The target was a DUF2867 domain-containing protein from Actinomycetota, possibly a single domain of it.

Target sequence: MEQLSYIDEHVIRIDAPPSRVWDGLRHYVDGFLRSAEHNALGFLLGARPRAGFAIGGVDPEMQLTLTGQHRFSRYELVFELAEARDGGTQLRAQTYADFPGLRGRIYRALVIGTRGHVVATNHILHSVKRQIVGKH

Starting nanobody, numbered sequentially along the chain: EVQLVESGGGLVQAGGSLRLSCAASGFTVSTNNSYWYRQAPGKEREWVAAIFVSGTTRYADSVKGRFTISRDNSKNTVYLQMNSLKPEDTAVYYCNVKEYVEDDHLEDYWGQGTQVTVSS

Folding the sequences together gives this model.
Amino acid sequence: MEQLSYIDEHVIRIDAPPSRVWDGLRHYVDGFLRSAEHNALGFLLGARPRAGFAIGGVDPEMQLTLTGQHRFSRYELVFELAEARDGGTQLRAQTYADFPGLRGRIYRALVIGTRGHVVATNHILHSVKRQIVGKH
Amino acid sequence: EVQLVESGGGLVQAGGSLRLSCAASGFTVSTNNSYWYRQAPGKEREWVAAIFVSGTTRYADSVKGRFTISRDNSKNTVYLQMNSLKPEDTAVYYCNVKEYVEDDHLEDYWGQGTQVTVSS
Repeated sequence: MEQLSYIDEHVIRIDAPPSRVWDGLRHYVDGFLRSAEHNALGFLLGARPRAGFAIGGVDPEMQLTLTGQHRFSRYELVFELAEARDGGTQLRAQTYADFPGLRGRIYRALVIGTRGHVVATNHILHSVKRQIVGKH
Repeated sequence: EVQLVESGGGLVQAGGSLRLSCAASGFTVSTNNSYWYRQAPGKEREWVAAIFVSGTTRYADSVKGRFTISRDNSKNTVYLQMNSLKPEDTAVYYCNVKEYVEDDHLEDYWGQGTQVTVSS
């Protein structure tokens, strides 16, 4: 098993039941993975897979795990769905990662220390929400 | 008022066991993700274990197989069962809950910590 430490967690509420949020999340992730195959930054970082992530685990309507690595980091992005009290869905994204060696620690400072991963994670969450509720 | 109160720490010999408790008030643990962290003197606070709303758990490699995180929703309490304790496990242990409030925000709640000391 890889040694991936918890980094942080972010949440968005989507006014839809978990089944619709799940379908929207899966649709978004599938599209994201296809378009990210040509991501120049991922290519320069030596991402494996080339798209930056692969689906590592699926628990329908409850949890989707994306895994990946590049030359400075190994990482997992875990999406968790939970019903909100008011009939909507909480979509949470947890980040797990390690940053081996001195180069990994420098990279961690540049990405985690500057909160760049927070911006990226929240962009994903908002994009999923827009895809689900914005298509009304 | 939101409060997390850890208990169950103490002095124990290597190979021994302790069970930490984190009693929550002012919010519900069953609908939020809960975490244990620890901090040894002179070191950065490190993540130890998580229990998700779904009941799924995750562990830091250094404690996997020895520690078990659990939750009792009727008591609004999160636990950390620590077995096969080593001197390296000596630290202040902190309970952390990330509660969903509103406007897509998580509030971080922390307890004051409980000392665990493992003697050789």

All structures and binding outcomes here are in silico predictions from a model, not measurements.

## Mutant 1: positions 35, 58 and 106

The nanobody replacements Tyr35→Met, Arg58→Ile and Leu106→Met were together strongly disfavored by the calculation relative to the starting design, the first reference. No reliable complex was predicted.

In the reference, CDR1 Tyr35 lay against target Tyr6 and hydrogen-bonded to it and to Glu9. CDR2 Arg58 formed a salt bridge with target Glu76 and rested on Tyr96, while CDR3 Leu106 covered the target strand from Glu9 to Val11. Methionine and isoleucine cannot supply the hydroxyl or the charge that was removed, a plausible cause of the decline, although the replacements were not separated. The reference was unchanged.

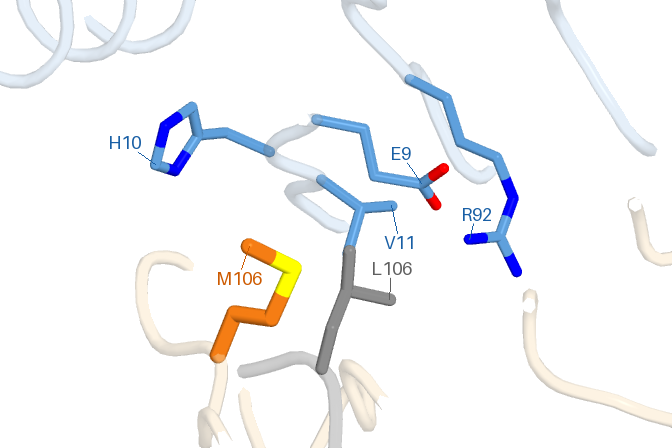
Leu106→Met near target Glu9, His10, Val11 and Arg92, with the old side chain in gray, the new one in orange and target residues in blue. Dashes in these pictures mark polar contacts in a single prediction; only those that persist from model to model count as bonds in the text.

## Mutant 2: positions 33, 52 and 106

Combining Asn33→Asp, Phe52→Tyr and Leu106→Gly was predicted to weaken binding greatly, and the model could not place the mutant with confidence.

CDR1 Asn33 had hydrogen-bonded to target Glu9 and Glu80, so aspartate would have brought a negative charge between acidic groups. Glycine removed the side chain that had covered target Glu9 to Val11, and tyrosine enlarged a CDR2 ring that sat against target Glu80 and Gln94. Any of these could have contributed, and none was kept.

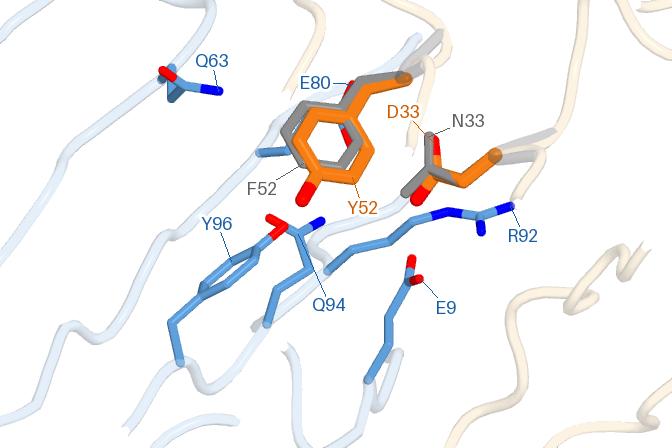
Phe52→Tyr and Asn33→Asp, laid onto the reference pose, near target Glu9, Glu80 and Gln94.

## Mutant 3: position 104

Asp104→Phe, in CDR3, was predicted to boost binding.

The aspartate had touched target Ile12 and hydrogen-bonded to the backbone of Arg13. Phenylalanine kept the Ile12 contact, reached target Asn122, Leu125 and His126, and made a main-chain hydrogen bond with Val11. The neighboring nanobody Asp103 took over the bond to the Arg13 backbone, met Ile12 and paired with target Lys129. The loop thus appeared to gain an aromatic contact with the helix while preserving its hold on the strand.

This evidently outweighed the loss of the bonds from nanobody Asn32 to target Arg92 and from Asn33 to Glu9, and of the Leu106 contact with His10. The mutant became the reference.

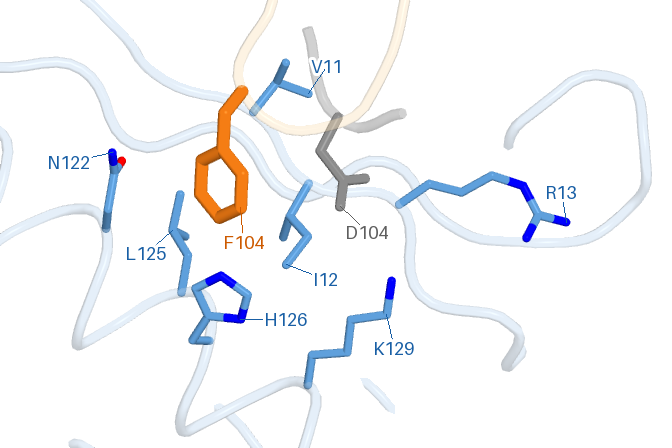
Asp104→Phe with target Val11, Ile12, Arg13, Asn122, Leu125, His126 and Lys129.

## Mutant 4: positions 31, 35 and 52

A mutant carrying Thr31→Ser, Tyr35→Ser and Phe52→Glu scored far below the reference and gave no dependable binding geometry.

CDR1 Thr31 had only grazed target Arg92, whereas Tyr35 had rested on target Tyr6 and hydrogen-bonded to Glu9 and Gln94, a span that serine is probably too short to cover. Phe52 had lain against target Gln63, Glu80 and Gln94, where glutamate would risk repulsion from Glu80. Losing the two aromatic rings was a likely but untested explanation. The mutant was discarded.

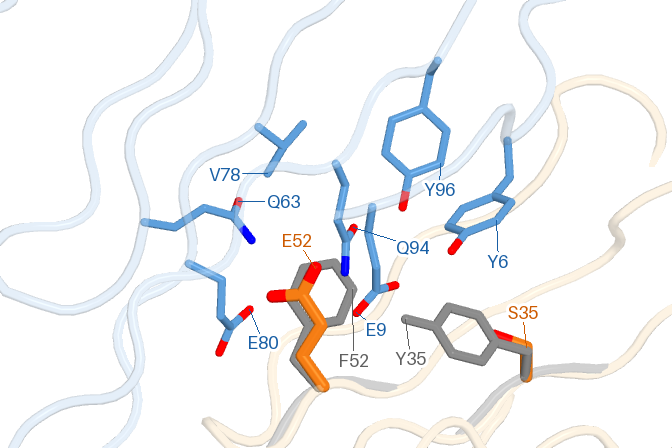
Phe52→Glu and Tyr35→Ser, laid onto the reference pose, near target Tyr6, Glu9, Glu80 and Gln94.

## Mutant 5: positions 104 and 105

The adjacent CDR3 replacements Phe104→Met and His105→Tyr were expected to hurt binding severely.

Phe104 had linked target Ile12 to the helix bearing Asn122, Leu125 and His126, while His105 had made only marginal contact with target Val11. Flexible methionine may have filled this site less well, or tyrosine may have disturbed the loop. With no trustworthy pose, these possibilities could not be distinguished, and the reference stood.

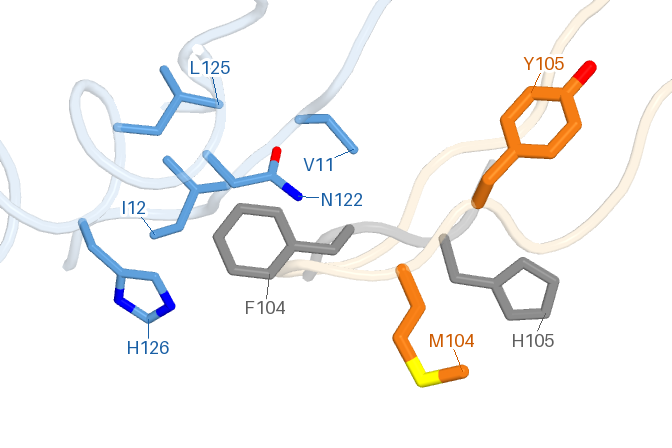
Phe104→Met and His105→Tyr, laid onto the reference pose, near target Val11, Ile12, Leu125 and His126.

## Mutant 6: positions 33, 52 and 53

The calculation favored the combination of Asn33→Ser, Phe52→Leu and Val53→Leu.

Ser33, like the asparagine before it, touched the target only lightly. Leu52 retained the phenylalanine's contacts with target Glu80 and Gln94 but not with Gln63. Val53 had rested only on target Ala82, whereas Leu53 also lay against Glu80 and hydrogen-bonded to it through its backbone.

Nanobody Ser54 gained a bond to target Gln63, Asn32 recovered its bond to Arg92, and Leu106 met His10 again. Contacts from nanobody Asp61 to target Gln3 and from Phe104 to Leu125 were lost. Redistributing bulk may have seated CDR2 better on the target sheet, though no single replacement could be credited. All three entered the reference.

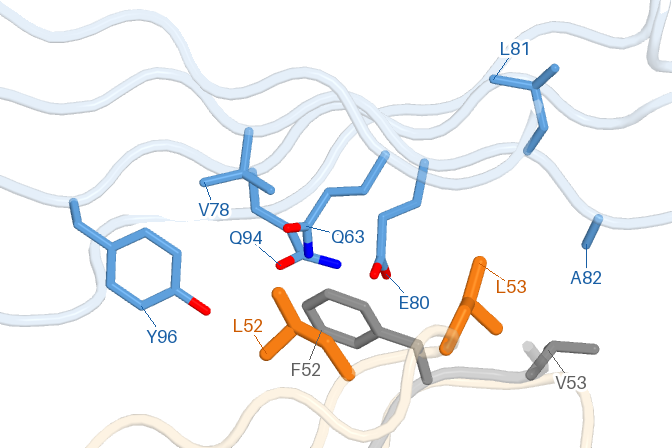
Phe52→Leu and Val53→Leu with target Gln63, Glu80, Ala82 and Gln94.

## Mutant 7: position 32

Asn32→Asp, in CDR1, was predicted to diminish binding.

The hydrogen bond to target Arg92 became a salt bridge, and nanobody Phe104 regained contact with target Leu125, so the contacts did not explain the result. The cost of desolvating a carboxylate on a face that also carries target Glu9 and Glu80 may have exceeded the benefit. Asn32 was retained.

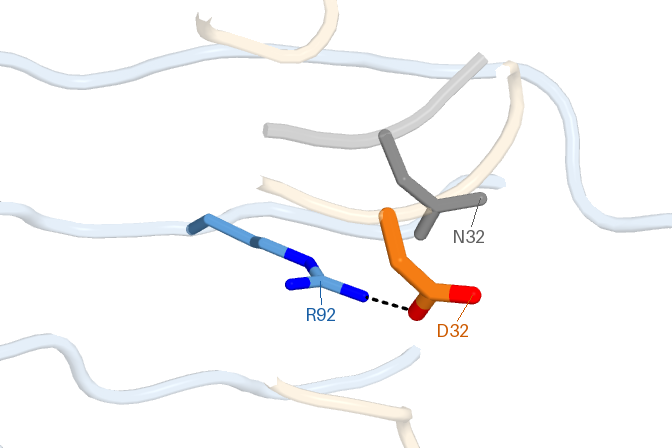
Asn32→Asp beside target Arg92.

## Mutant 8: position 58

On its own, Arg58→Leu was predicted to weaken binding sharply.

Leucine still rested on target Tyr96 but could not form the salt bridge with Glu76. The pose shifted, separating framework Trp47 from target Tyr96 and costing nanobody Leu52 and Ser54 their contact and hydrogen bond, respectively, with target Glu80. The charge pair therefore seemed to position this side of the nanobody, consistent with the decline of mutant 1, which also lacked it. Arg58 stayed.

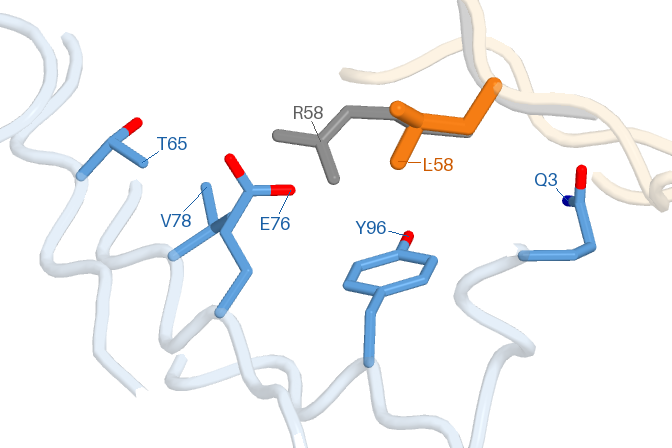
Arg58→Leu with target Glu76, Val78 and Tyr96.

## Mutant 9: positions 52, 56 and 105

Leu52→Met, Thr56→Arg and His105→Lys together scored far below the reference.

Met52 extended beyond target Glu80 and Gln94 to Val78 and Tyr96. In CDR2, Arg56 exchanged the threonine's hydrogen bond to target Gln63 for a salt bridge with Asp59, while Lys105 remained peripheral to target Val11. Nanobody Ser54 also lost its bond to target Gln63, Tyr100 left Arg13, and Leu106 left His10. The longer side chains may have made new contacts at the expense of the overall fit, but their effects were not resolved individually. None was carried forward.

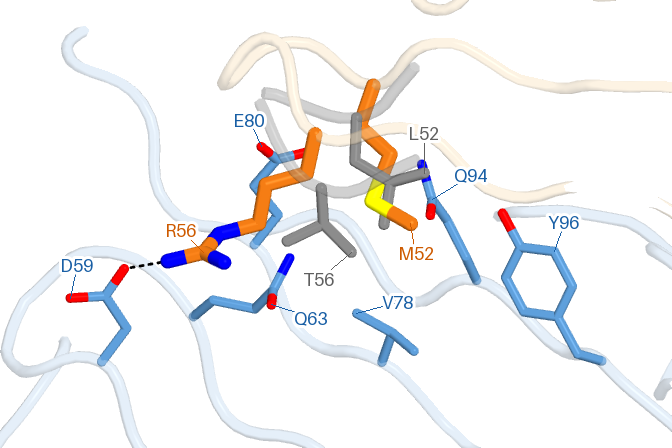
Leu52→Met and Thr56→Arg with target Asp59, Gln63, Val78 and Tyr96.

## Mutant 10: positions 31 and 104

Thr31→Gly, paired with the reversion Phe104→Asp, was predicted to strengthen binding.

Thr31 had merely brushed target Ala82, whereas Gly31 hydrogen-bonded through its backbone to target Arg92, and nanobody Ser33 gained a bond to the same arginine. Asp104 gave up the phenylalanine's contacts with target Val11 and Asn122, kept Ile12, and reclaimed the Arg13 backbone from nanobody Asp103, which also lost Ile12 and Lys129. Nanobody Tyr100 gained contact with target Ala84 and a hydrogen bond to Asp86.

Glycine may have let CDR1 approach Arg92 more closely. Because Phe104 had been favored in mutant 3, the gain could have come from glycine, from a changed preference at position 104 in this background, or from both. Both replacements were adopted into the reference.

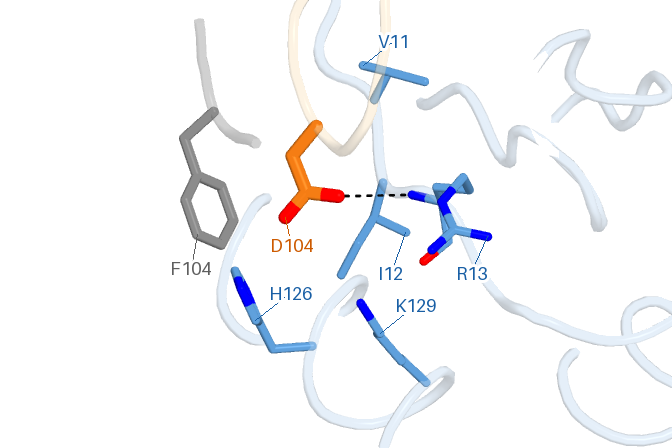
Phe104→Asp, with the old binder laid onto the new pose, near target Val11, Ile12, Arg13, His126 and Lys129.

## Mutant 11: positions 31, 52 and 101

The set Gly31→Ser, Leu52→Phe and Val101→Ile was heavily disfavored by the calculation.

Ser31 kept only a faint contact with target Arg92 in place of the backbone bond. Phe52 added target Tyr96 to the leucine's contacts, and CDR3 Ile101 lacked the valine's backbone bond to target Arg85. Nanobody Leu53, Thr56 and Tyr100 lost their packing or bonding with target Glu80, Gln63 and Ala84, respectively. Losses across all the CDRs suggested poorer seating, without identifying the cause. The reference was kept.

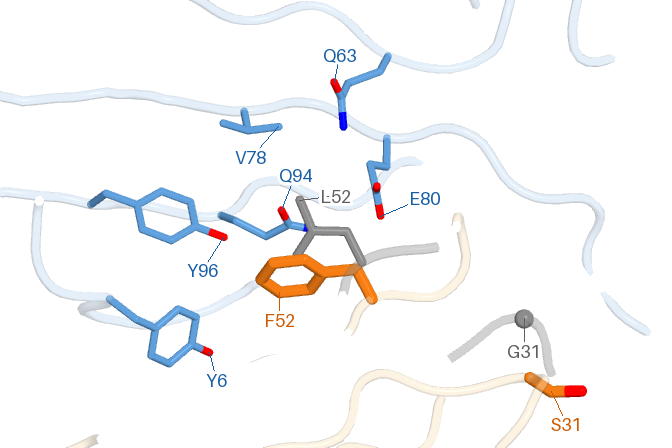
Leu52→Phe and Gly31→Ser, with target Gln63, Glu80, Gln94 and Tyr96.

## Mutant 12: position 101

Val101→Ile alone left predicted binding essentially unchanged.

The hydrogen bond to target Arg85 persisted. It involved the nanobody backbone, which presumably explains why a slightly larger side chain mattered little. This replacement was thus unlikely to have caused the decline of mutant 11 by itself. Val101 remained in the reference.

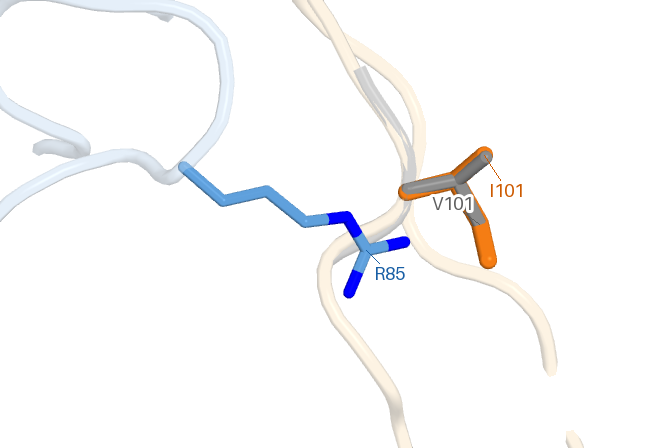
Val101→Ile beside target Arg85.

## Mutant 13: position 52

Taken singly, Leu52→Phe was expected to hurt binding greatly.

The ring kept target Glu80 and Gln94 and added Val78 and Tyr96, while nanobody Arg58 gained contact with target Gln3. These additions did not account for the outcome. Methionine had reached the same residues in mutant 9, which also fared poorly, suggesting that a longer or bulkier side chain crowded this site. Phenylalanine had been accommodated in the early references, so the penalty may depend on its neighbors, including nanobody Leu53. Leu52 was retained.

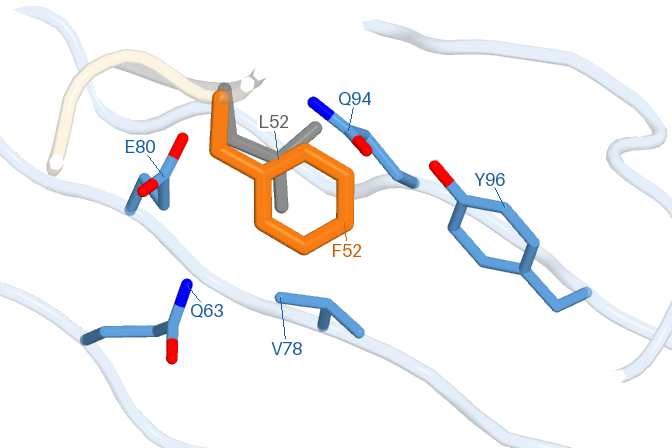
Leu52→Phe with target Val78, Glu80, Gln94 and Tyr96.

## Mutant 14: position 104

With Asp104→Val, the design scored far below the reference.

Valine touched target Arg13 but lost the aspartate's hydrogen bond to its backbone and the contact with Ile12. Further along CDR3, Glu99 lost a salt bridge with target Arg85, and Tyr100 lost Ala84 and Asp86. Valine apparently offered neither the polar anchor of aspartate nor the reach of phenylalanine, leaving the loop less well held. Asp104 stayed.

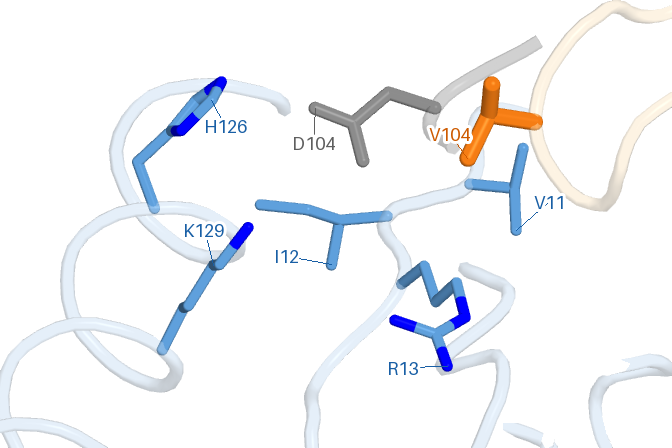
Asp104→Val with target Val11, Ile12 and Arg13.

## Mutant 15: position 35

Tyr35→Pro was predicted to diminish binding.

Proline still lay against target Tyr6 but could not hydrogen-bond to Glu9. Nanobody Ser33 lost its bond to target Arg92, and Leu52 and Leu53 no longer rested on Gln94 and Glu80, respectively. The missing hydroxyl, perhaps with backbone strain from proline, probably loosened the surrounding interface. The replacement was not kept.

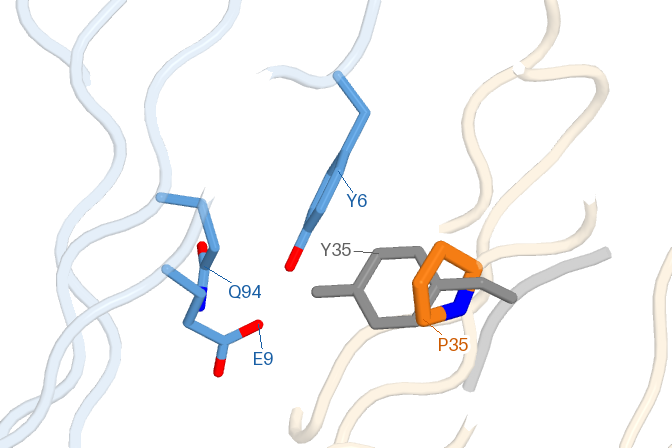
Tyr35→Pro with target Tyr6, Glu9 and Gln94.

## Final design and target preferences

Mutant 10 was the best design overall and scored far above the start, with a confidently predicted interface. Its net replacements were Thr31→Gly, Asn33→Ser, Phe52→Leu and Val53→Leu.

Final sequence: EVQLVESGGGLVQAGGSLRLSCAASGFTVSGNSSYWYRQAPGKEREWVAAILLSGTTRYADSVKGRFTISRDNSKNTVYLQMNSLKPEDTAVYYCNVKEYVEDDHLEDYWGQGTQVTVSS

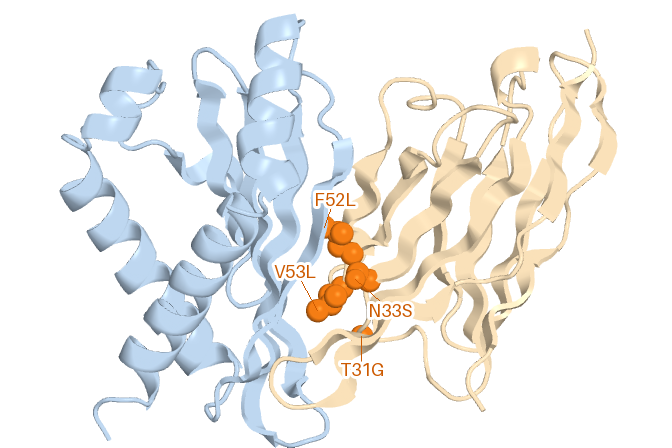
The final complex, with the target in pale blue, the nanobody in pale orange and side chains differing from the start as orange spheres.

In CDR1, the predictions favored small or neutral residues around target Arg92, namely Gly31, Asn32 and Ser33, and Tyr35 spanning target Tyr6 and Glu9. In CDR2, they favored leucines at 52 and 53 against target Glu80, hydroxyls at 54 and 56 for Gln63, and a positive charge at 58 for Glu76. Of these, positions 32, 35, 52 and 58 were supported by single replacements.

In the modelled CDR3, Lys98, Tyr100 and Leu106 covered target Tyr6 and the strand from Glu9 to Arg13, Glu99 paired with Arg85, and Asp103 and Asp104 held Arg13. Position 101 accepted valine or isoleucine, and position 104 suited aspartate or, in an earlier background, phenylalanine. Framework Trp47 lay over target Ser5, Tyr6 and Tyr96.

The predictions argued against aspartate at nanobody position 32, removal of Tyr35 or Arg58, phenylalanine at 52 in the final background, and valine at 104. They favored keeping the existing hydrogen-bond network intact, since an added salt bridge or wider contact did not reliably improve predicted binding.